The target is a DUF5615 domain-containing protein.

Target sequence: MRFLIDAQLPPALARLLEAHGHIAEHVADIGLRHAEDSPIWAYAIAHQAIIVTKDEDFPQRLRQAKSGPIMIWLRIGNTSRRALLQWFEPLLPQIEILIDQGDRLIEIR

Starting nanobody, numbered sequentially rather than by an antibody scheme: QLQLVESGGGLVQAGGSMRLSCAASRNTGDEIQGWHRQAPGKQRELVAKIVDILTSYADSVKGRFTISRDNTKNTVYLQMNSLKVEDTAVYYCAARDLRTGRTYWGQGTQVTVSS

Modelled complex:
Amino acid sequence: MRFLIDAQLPPALARLLEAHGHIAEHVADIGLRHAEDSPIWAYAIAHQAIIVTKDEDFPQRLRQAKSGPIMIWLRIGNTSRRALLQWFEPLLPQIEILIDQGDRLIEIR
Amino acid sequence: QLQLVESGGGLVQAGGSMRLSCAASRNTGDEIQGWHRQAPGKQRELVAKIVDILTSYADSVKGRFTISRDNTKNTVYLQMNSLKVEDTAVYYCAARDLRTGRTYWGQGTQVTVSS
């Protein structure tokens, strides 16, 4: 799968996904670190990338637009980079199952 | 073998809230659990599902319904807020065993939303 990691999440999350055999980019890797949501959304559509985000802006946009990229919404509080990666890594198999079943928005709390 | 028992349904006014419970006869943490509903004359539709801490919702209920699980009680909940007349249906609890592909169903609980 191909992932695009939003600015609030660490670039190390993209590296973790790559270590698991996925293609992954952080918005900083593609020159969109300070971009508004529309360019990031357009990039995700054009590259068939799954957006990984912590805030509600992309999920809200998806709800209103009725279509758009697949999203993973991390509904967690503040956490260290290390704790985030340790928390996220074991969820990958289940994320893949839900995406394979056609889910377009996966919330993780 | 898995048994699922729903509870919490009933009559509620539009705009109101209700919580459904689905008690499982054993731990189901490795299974996809969910709620489906069937309105009169309609096909059964997925409402919400949960596996571990991952959740997904039908578009028609996003922002209004929340699925959650209490592993200490082997119980899955569906919190339904801002209920609409269109939410009237029999709600079924389900669990899918990912190893066998078998789906277990509860008997259903009626939810009726009056205007």
């Amino acid at each position: 799968m191909r992932f695009l990691i939003d600015a609030q999440l660490p670039p190390a999350l993209a590296r973790l996904l790559e270590a698991h055999g996925h293609i992954a980019e952080h918005v900083a890797d593609i020159g969109l670190r300070h971009a508004e949501d529309s360019p990031i959304w357009a990039y995700a559509i054009a590259h068939q990338a799954i957006i990984v985000t912590k805030d509600e802006d992309f999920p809200q946009r998806l709800r209103q637009a009725k279509s758009g990229p697949i999203m993973i919404w991390l509904r967690i509080g503040n956490t260290s980079r290390r704790a985030l990666l340790q928390w996220f890594e074991p969820l990958l198999p289940q994320i893949e199952i839900l995406i394979d079943q056609g889910d377009r928005l996966i919330e993780i709390r | 073998q898995l048994q699922l028992v729903e509870s919490g349904g009933g009559l509620v006014q539009a705009g109101g809230s209700m919580r459904l419970s689905c008690a499982a006869s054993r731990n189901t943490g490795d299974e996809i659990q969910g709620w489906h509903r069937q309105a009169p004359g309609k096909q059964r539709e997925l409402v919400a599902k949960i596996v571990d801490i991952l959740t997904s919702y039908a578009d028609s209920v996003k922002g209004r319904f929340t699925i959650s699980r209490d592993n200490t009680k082997n119980t899955v909940y569906l919190q339904m807020n801002s209920l609409k007349v269109e939410d009237t249906a029999v709600y079924y609890c389900a669990a899918r065993d990912l190893r066998t592909g078998r789906t277990y169903w509860g008997q259903g609980t009626q939810v009726t939303v009056s205007s």

Every structure and binding outcome here comes from computation, not measurement.

## Mutant 1: positions 49 and 53

In the binder's CDR2 loop, Lys49 lies against target Leu98, hydrogen-bonds to Gln101 and forms a salt bridge with Asp103. Binder Ile53 rests on target Trp87, Leu91 and Ile108. What happens on mutating Lys49 to Gln and Ile53 to Val?

Result: The pair is predicted to be severely damaging, and the start remains the working design. No reliable binding arrangement emerges. Losing the positive charge opposite target Asp103 is a plausible cause, though the shorter valine may contribute.

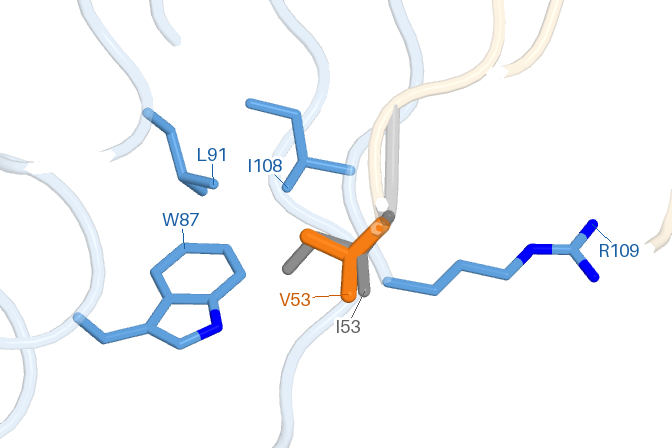
Binder Ile53 to Val beside target Trp87, Leu91, Ile108 and Arg109, with the old side chain gray, the new one orange and target residues blue. Only one of the repeated predictions is pictured each time, with dashes for its possible hydrogen bonds; the text counts only contacts that most of the models share.

## Mutant 2: positions 32 and 55

Binder Ile32, in CDR1, only grazes target Ile97, Leu98 and Gln101, while Thr55, in CDR2, hydrogen-bonds backbone to backbone with target Glu107. How do Ile32 to Thr and Thr55 to His fare together?

Result: They are predicted to be neutral and are not carried forward. Thr32 makes no lasting contact, while His55 keeps the backbone bond and leans on target Glu107 and Arg109. Binder Tyr57 gains backbone bonds to target Arg104 and Leu105, but Lys49 loses its salt bridge, so gains and losses may cancel.

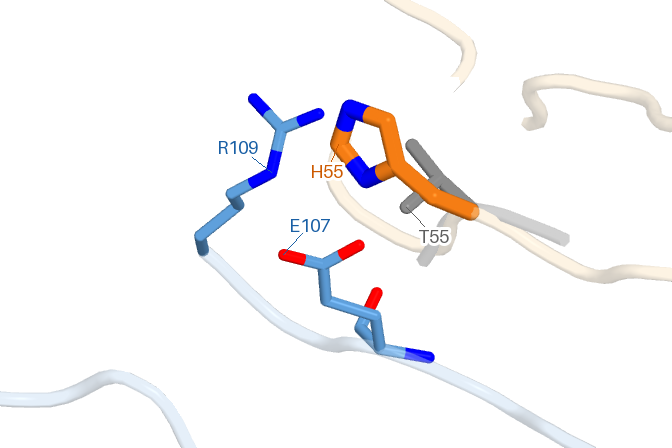
Binder Thr55 to His, with target Glu107 and Arg109.

## Mutant 3: position 96

Arg96, in the binder's CDR3, has no consistent contact with the target. Does reversing its charge, Arg96 to Glu, matter?

Result: The calculation strongly favors this mutant, which becomes the working design. Glu96 hydrogen-bonds to target Gln101. A carboxylate is a good acceptor for a glutamine amide, and this added bond probably contributes to the gain.

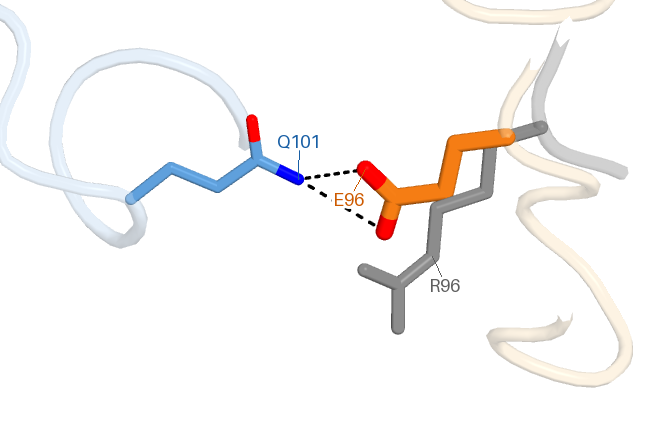
Binder Arg96 to Glu, with target Gln101.

## Mutant 4: position 56

Binder Ser56 sits against target Asp103, hydrogen-bonding to it and to the backbone of Leu105. Ser56 to Tyr keeps a hydroxyl but mounts it on a ring. What would you expect?

Result: The mutation is predicted to be highly deleterious and is dropped. The nanobody can no longer be placed with confidence. The ring is probably too large for this spot and carries the hydroxyl beyond serine's partners.

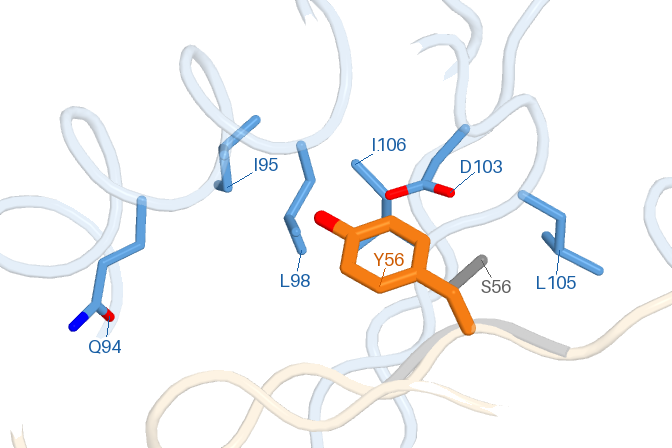
Binder Ser56 to Tyr, laid onto the earlier design's pose, near target Leu98, Asp103, Leu105 and Ile106.

## Mutant 5: positions 49 and 52

Binder Lys49 still bonds to target Gln101 and Asp103, while Asp52, also in CDR2, just brushes target Leu91 and Gln94. What follows from Lys49 to Asn with Asp52 to Leu?

Result: This mutant is strongly disfavored by the calculation and set aside, with no dependable complex to inspect. Asparagine is short and uncharged, so it cannot replace the salt bridge. Both mutants lacking Lys49 fare badly, which suggests that the lysine matters, although each carries a second mutation.

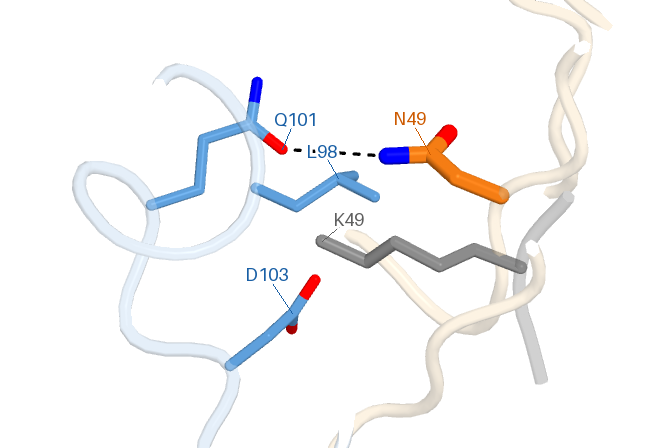
Binder Lys49 to Asn, with target Leu98, Gln101 and Asp103.

## Mutant 6: position 53

In the working design, Ile53 touches target Trp87, Leu91, Ile108 and Arg109, and shares a backbone hydrogen bond with that arginine. How does this largely hydrophobic patch respond to Ile53 to Phe?

Result: The change is predicted to be very damaging, so isoleucine stays. Phe53 retains the backbone bond but loses the side-chain packing, and binder Ser56 loses its hydrogen bond to target Asp103. Hydrophobicity alone seems insufficient: a broad, flat ring probably fits poorly here.

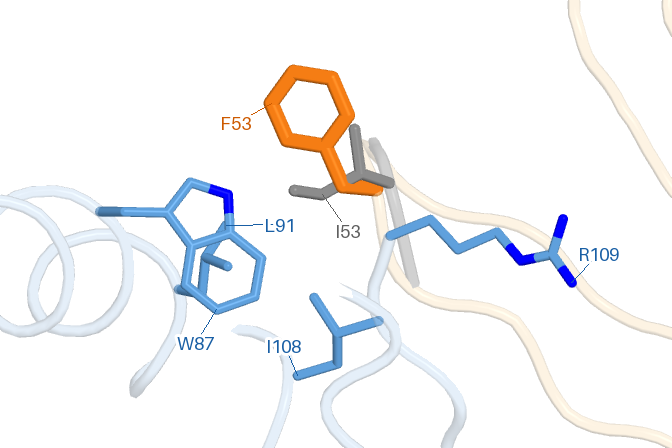
Binder Ile53 to Phe, with target Trp87, Leu91, Ile108 and Arg109.

## Mutant 7: positions 51 and 56

Val51, in the binder's CDR2, meets Gln94 and Leu98 on a target helix, and binder Ser56 bonds to target Asp103 and Leu105. Val51 to Leu and Ser56 to Thr each add one carbon. What does that do?

Result: The pair is predicted to be advantageous and joins the working design. Leu51 keeps valine's contacts and also reaches target Ile97. Thr56 retains the bond to target Asp103 and touches Ile106, giving up the bond to Leu105. Nearby, binder Asp52 settles against target Gln94, while binder Leu54 loses touch with target Leu91. Fuller packing may explain the gain, but neither mutation can be credited alone.

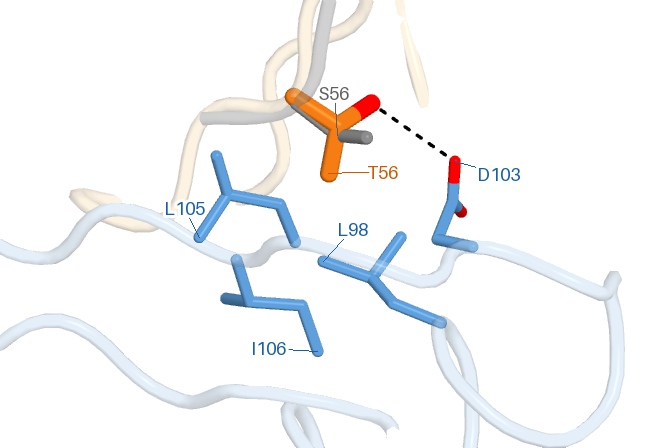
Binder Ser56 to Thr, with target Leu98, Asp103, Leu105 and Ile106.

## Mutant 8: positions 54 and 55

Leu54, in the binder's CDR2, nestles between the target's helix (Gln94, Ile95, Leu98) and strand (Ile106, Ile108). Its neighbor Thr55 pairs with the backbone of target Glu107. What comes of Leu54 to Tyr plus Thr55 to Tyr?

Result: The calculation heavily disfavors the pair, and the working design stands. No convincing bound structure is found. Since position 55 has already accommodated a histidine ring, the likelier culprit is Tyr54, which would bring bulk and a hydroxyl into a mostly nonpolar groove.

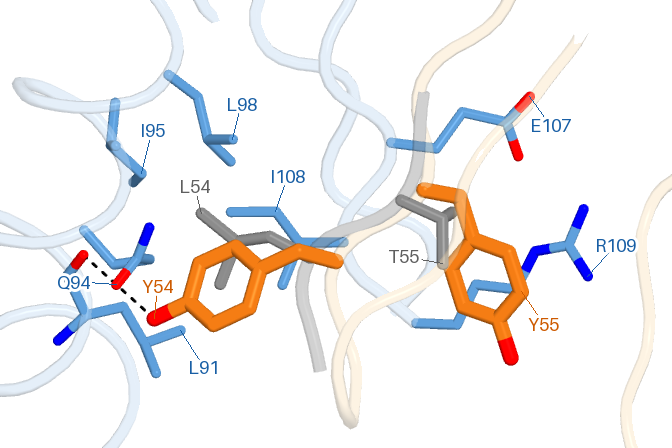
Binder Leu54 to Tyr and Thr55 to Tyr, near target Ile95, Leu98, Glu107 and Ile108.

## Mutant 9: positions 51 and 52

Binder Leu51 covers target Gln94, Ile97 and Leu98, and binder Asp52 touches and hydrogen-bonds to that same Gln94. Suppose both become amides, Leu51 to Asn and Asp52 to Gln. Which way does the prediction move?

Result: The mutant is predicted to be sharply deleterious and is not kept. Its position on the target is uncertain. Polar asparagine is probably a poor partner for the helix's hydrophobic face, though changing Asp52 could also be costly.

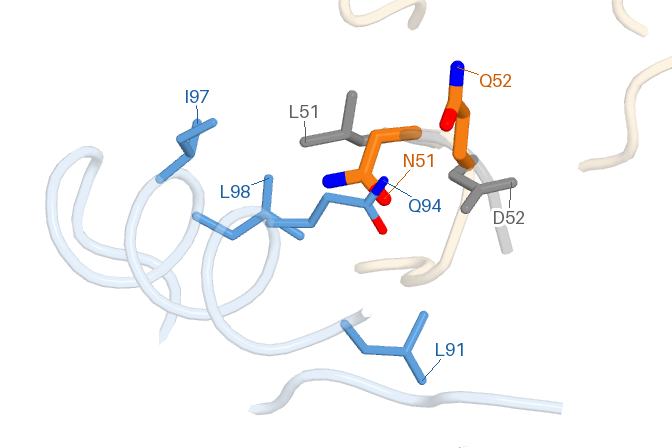
Binder Leu51 to Asn and Asp52 to Gln, laid onto the earlier design's pose, with target Leu91, Gln94, Ile97 and Leu98.

## Mutant 10: positions 32 and 54

Binder Ile32 skims target Ile97, Leu98 and Gln101, whereas binder Leu54 occupies the groove between helix and strand. What about Ile32 to Thr with Leu54 to Trp?

Result: Strongly disfavored by the calculation, this mutant is discarded. It yields no trustworthy complex. Thr32 is tolerated in mutant 2, so suspicion falls on tryptophan, which is probably too big for the groove.

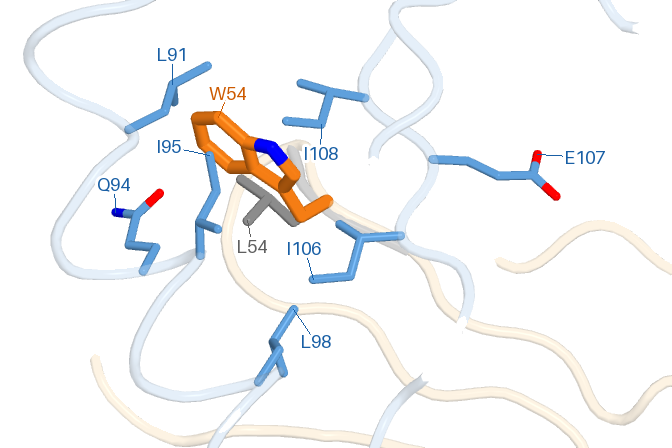
Binder Leu54 to Trp, laid onto the earlier design's pose, near target Leu91, Ile95, Leu98, Ile106 and Ile108.

## Mutant 11: positions 31 and 33

Neither Glu31 nor Gln33, in the binder's CDR1, makes a stable contact with the target. What is the effect of Glu31 to Asp and Gln33 to Val?

Result: Together they are predicted to be beneficial, and both enter the working design. Neither new residue steadily touches the target, although binder Leu54 regains contact with target Leu91. Direct contacts do not explain the gain; an indirect effect on loop shape is possible.

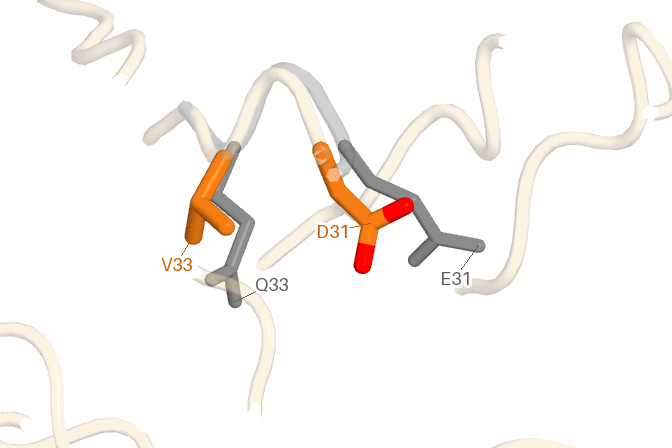
Binder Glu31 to Asp and Gln33 to Val, with no target residue close enough to be drawn.

## Mutant 12: positions 54 and 55

Binder Leu54 now touches target Leu91, Gln94, Ile95, Leu98, Ile106 and Ile108, and Thr55 still bonds to target Glu107. How does the interface take Leu54 to Val and Thr55 to Pro?

Result: The combination is predicted to be highly damaging and is left behind. No well-defined binding mode remains. Valine reaches less far than leucine, and proline lacks the backbone NH used in strand pairing, so either or both could be responsible.

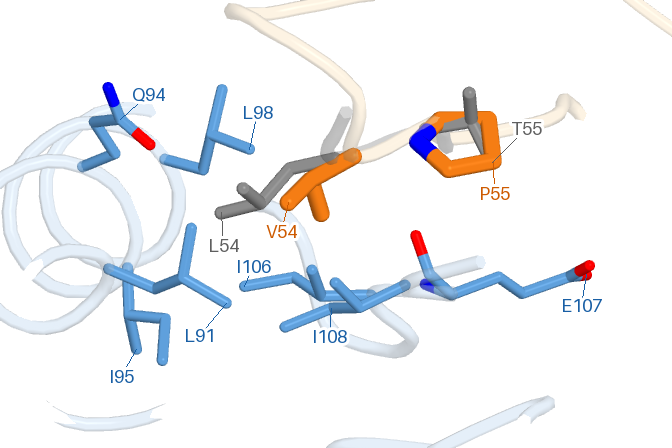
Binder Leu54 to Val and Thr55 to Pro, laid onto the earlier design's pose, near target Ile95, Leu98, Ile106, Glu107 and Ile108.

## Mutant 13: positions 54 and 96

With binder Leu54 in its groove and binder Glu96 bonded to target Gln101, what do you predict for Leu54 to Phe and Glu96 to Leu?

Result: The calculation disfavors them by a wide margin, and neither is adopted. The modelled complex is too uncertain to read. Leucine's side chain cannot make glutamate's hydrogen bond, and phenylalanine may crowd the groove, but the two effects cannot be separated.

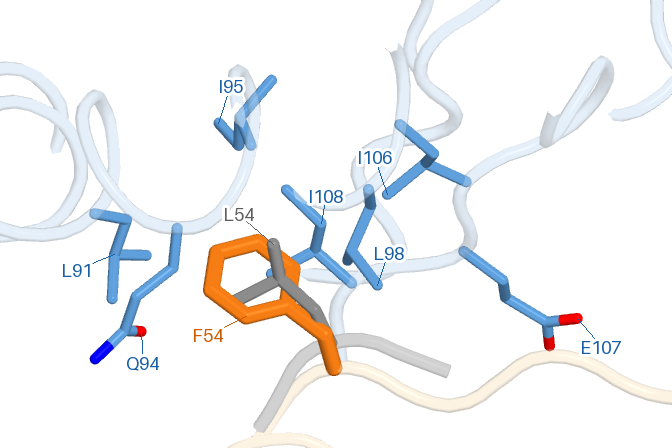
Binder Leu54 to Phe, near target Leu91, Ile95, Leu98, Ile106 and Ile108.

## Mutant 14: position 32

Binder Ile32 has only glancing contact with target Ile97, Leu98 and Gln101. What does Ile32 to Asn do on its own?

Result: It is predicted to be severely deleterious, so Ile32 is retained. Asn32 gains a hydrogen bond to target Gln101, but the binder's own Leu98, in CDR3, loses contact with target Ile97. Because threonine is tolerated here in mutant 2, polarity alone is an unlikely explanation. Perhaps the beta-branching shared by isoleucine and threonine helps support CDR3.

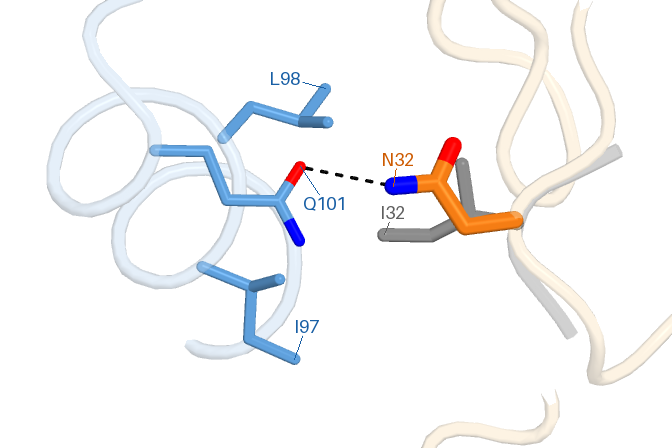
Binder Ile32 to Asn, with target Ile97, Leu98 and Gln101.

## Mutant 15: position 53

Binder Ile53 lies on target Trp87, Leu91 and Ile108. What happens when Ile53 to Pro constrains the backbone here?

Result: Proline is predicted to be tolerated, with no clear gain, and the working design keeps isoleucine. Pro53 holds target Leu91 and Ile108 but not Trp87. Binder Leu51 also slips off target Ile97, and binder Asp52 loses its bond to target Gln94. Unlike phenylalanine, compact proline apparently preserves enough of the local packing.

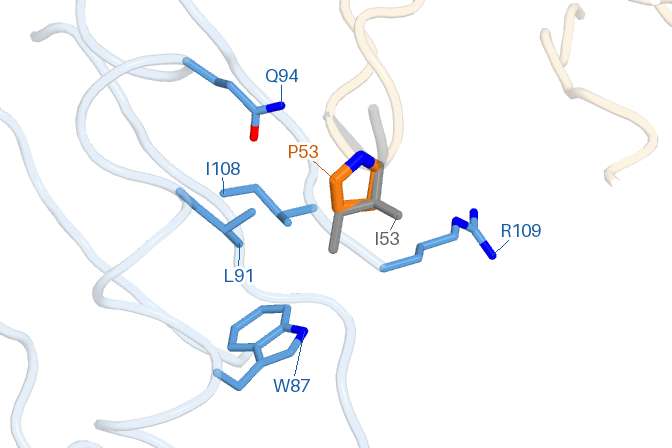
Binder Ile53 to Pro, near target Trp87, Leu91, Gln94 and Ile108.

## Mutant 16: position 56

Binder Thr56 hydrogen-bonds to target Asp103 and sits against both it and Ile106. How does Thr56 to Glu compare?

Result: Glutamate is strongly disfavored by the calculation, and threonine stays. No credible docked arrangement appears. The longer side chain probably crowds the site while bringing a negative charge next to target Asp103.

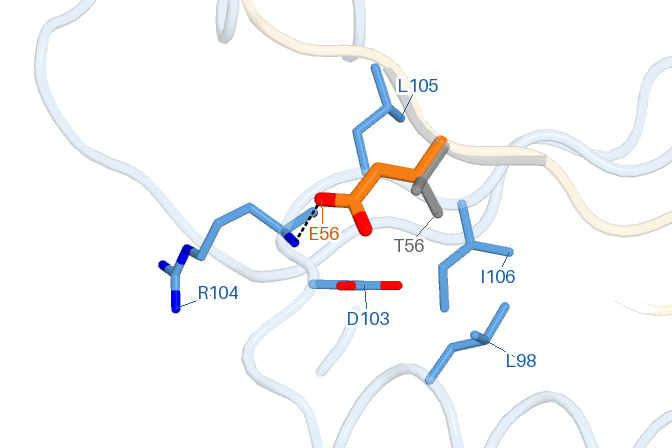
Binder Thr56 to Glu, near target Asp103, Arg104, Leu105 and Ile106.

## What does this target want?

The best design overall is mutant 11, which the calculation favors greatly over the start. It carries Glu31 to Asp, Gln33 to Val, Val51 to Leu, Ser56 to Thr and Arg96 to Glu, and its interface is predicted with confidence.

Final sequence: QLQLVESGGGLVQAGGSMRLSCAASRNTGDDIVGWHRQAPGKQRELVAKILDILTTYADSVKGRFTISRDNTKNTVYLQMNSLKVEDTAVYYCAAEDLRTGRTYWGQGTQVTVSS

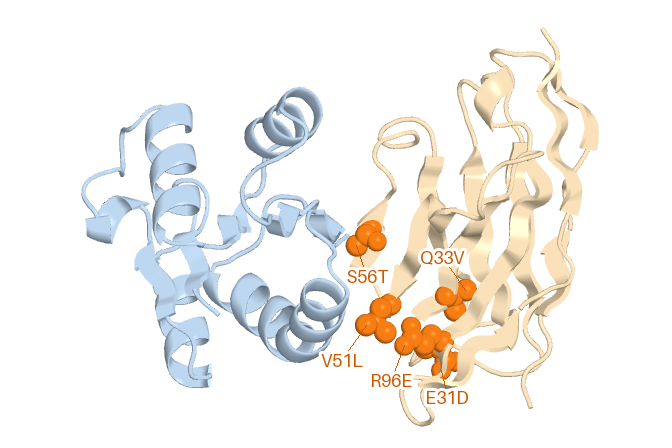
The whole final complex, with the target pale blue, the binder pale orange and side chains that differ from the start as orange spheres.

The predictions favor an interface carried by CDR2, with aliphatic side chains against the target's helix and strand: leucine at binder positions 51 and 54, and isoleucine or proline at 53. Position 55 supplies a backbone that pairs with target Glu107, using either threonine or histidine.

Around this core, they favor binder Lys49 opposite target Asp103, a small hydroxyl-bearing residue at 56, and binder Glu96 bonding to target Gln101. In CDR1, they favor a beta-branched residue at 32, flanked by Asp31 and Val33 as a pair.

The clearest things to avoid in the binder are phenylalanine at 53, bulk or negative charge at 56, and asparagine at 32. Replacing Lys49 or Leu54, making 51 polar or putting proline at 55 also appears disfavored, though that evidence comes only from paired mutations.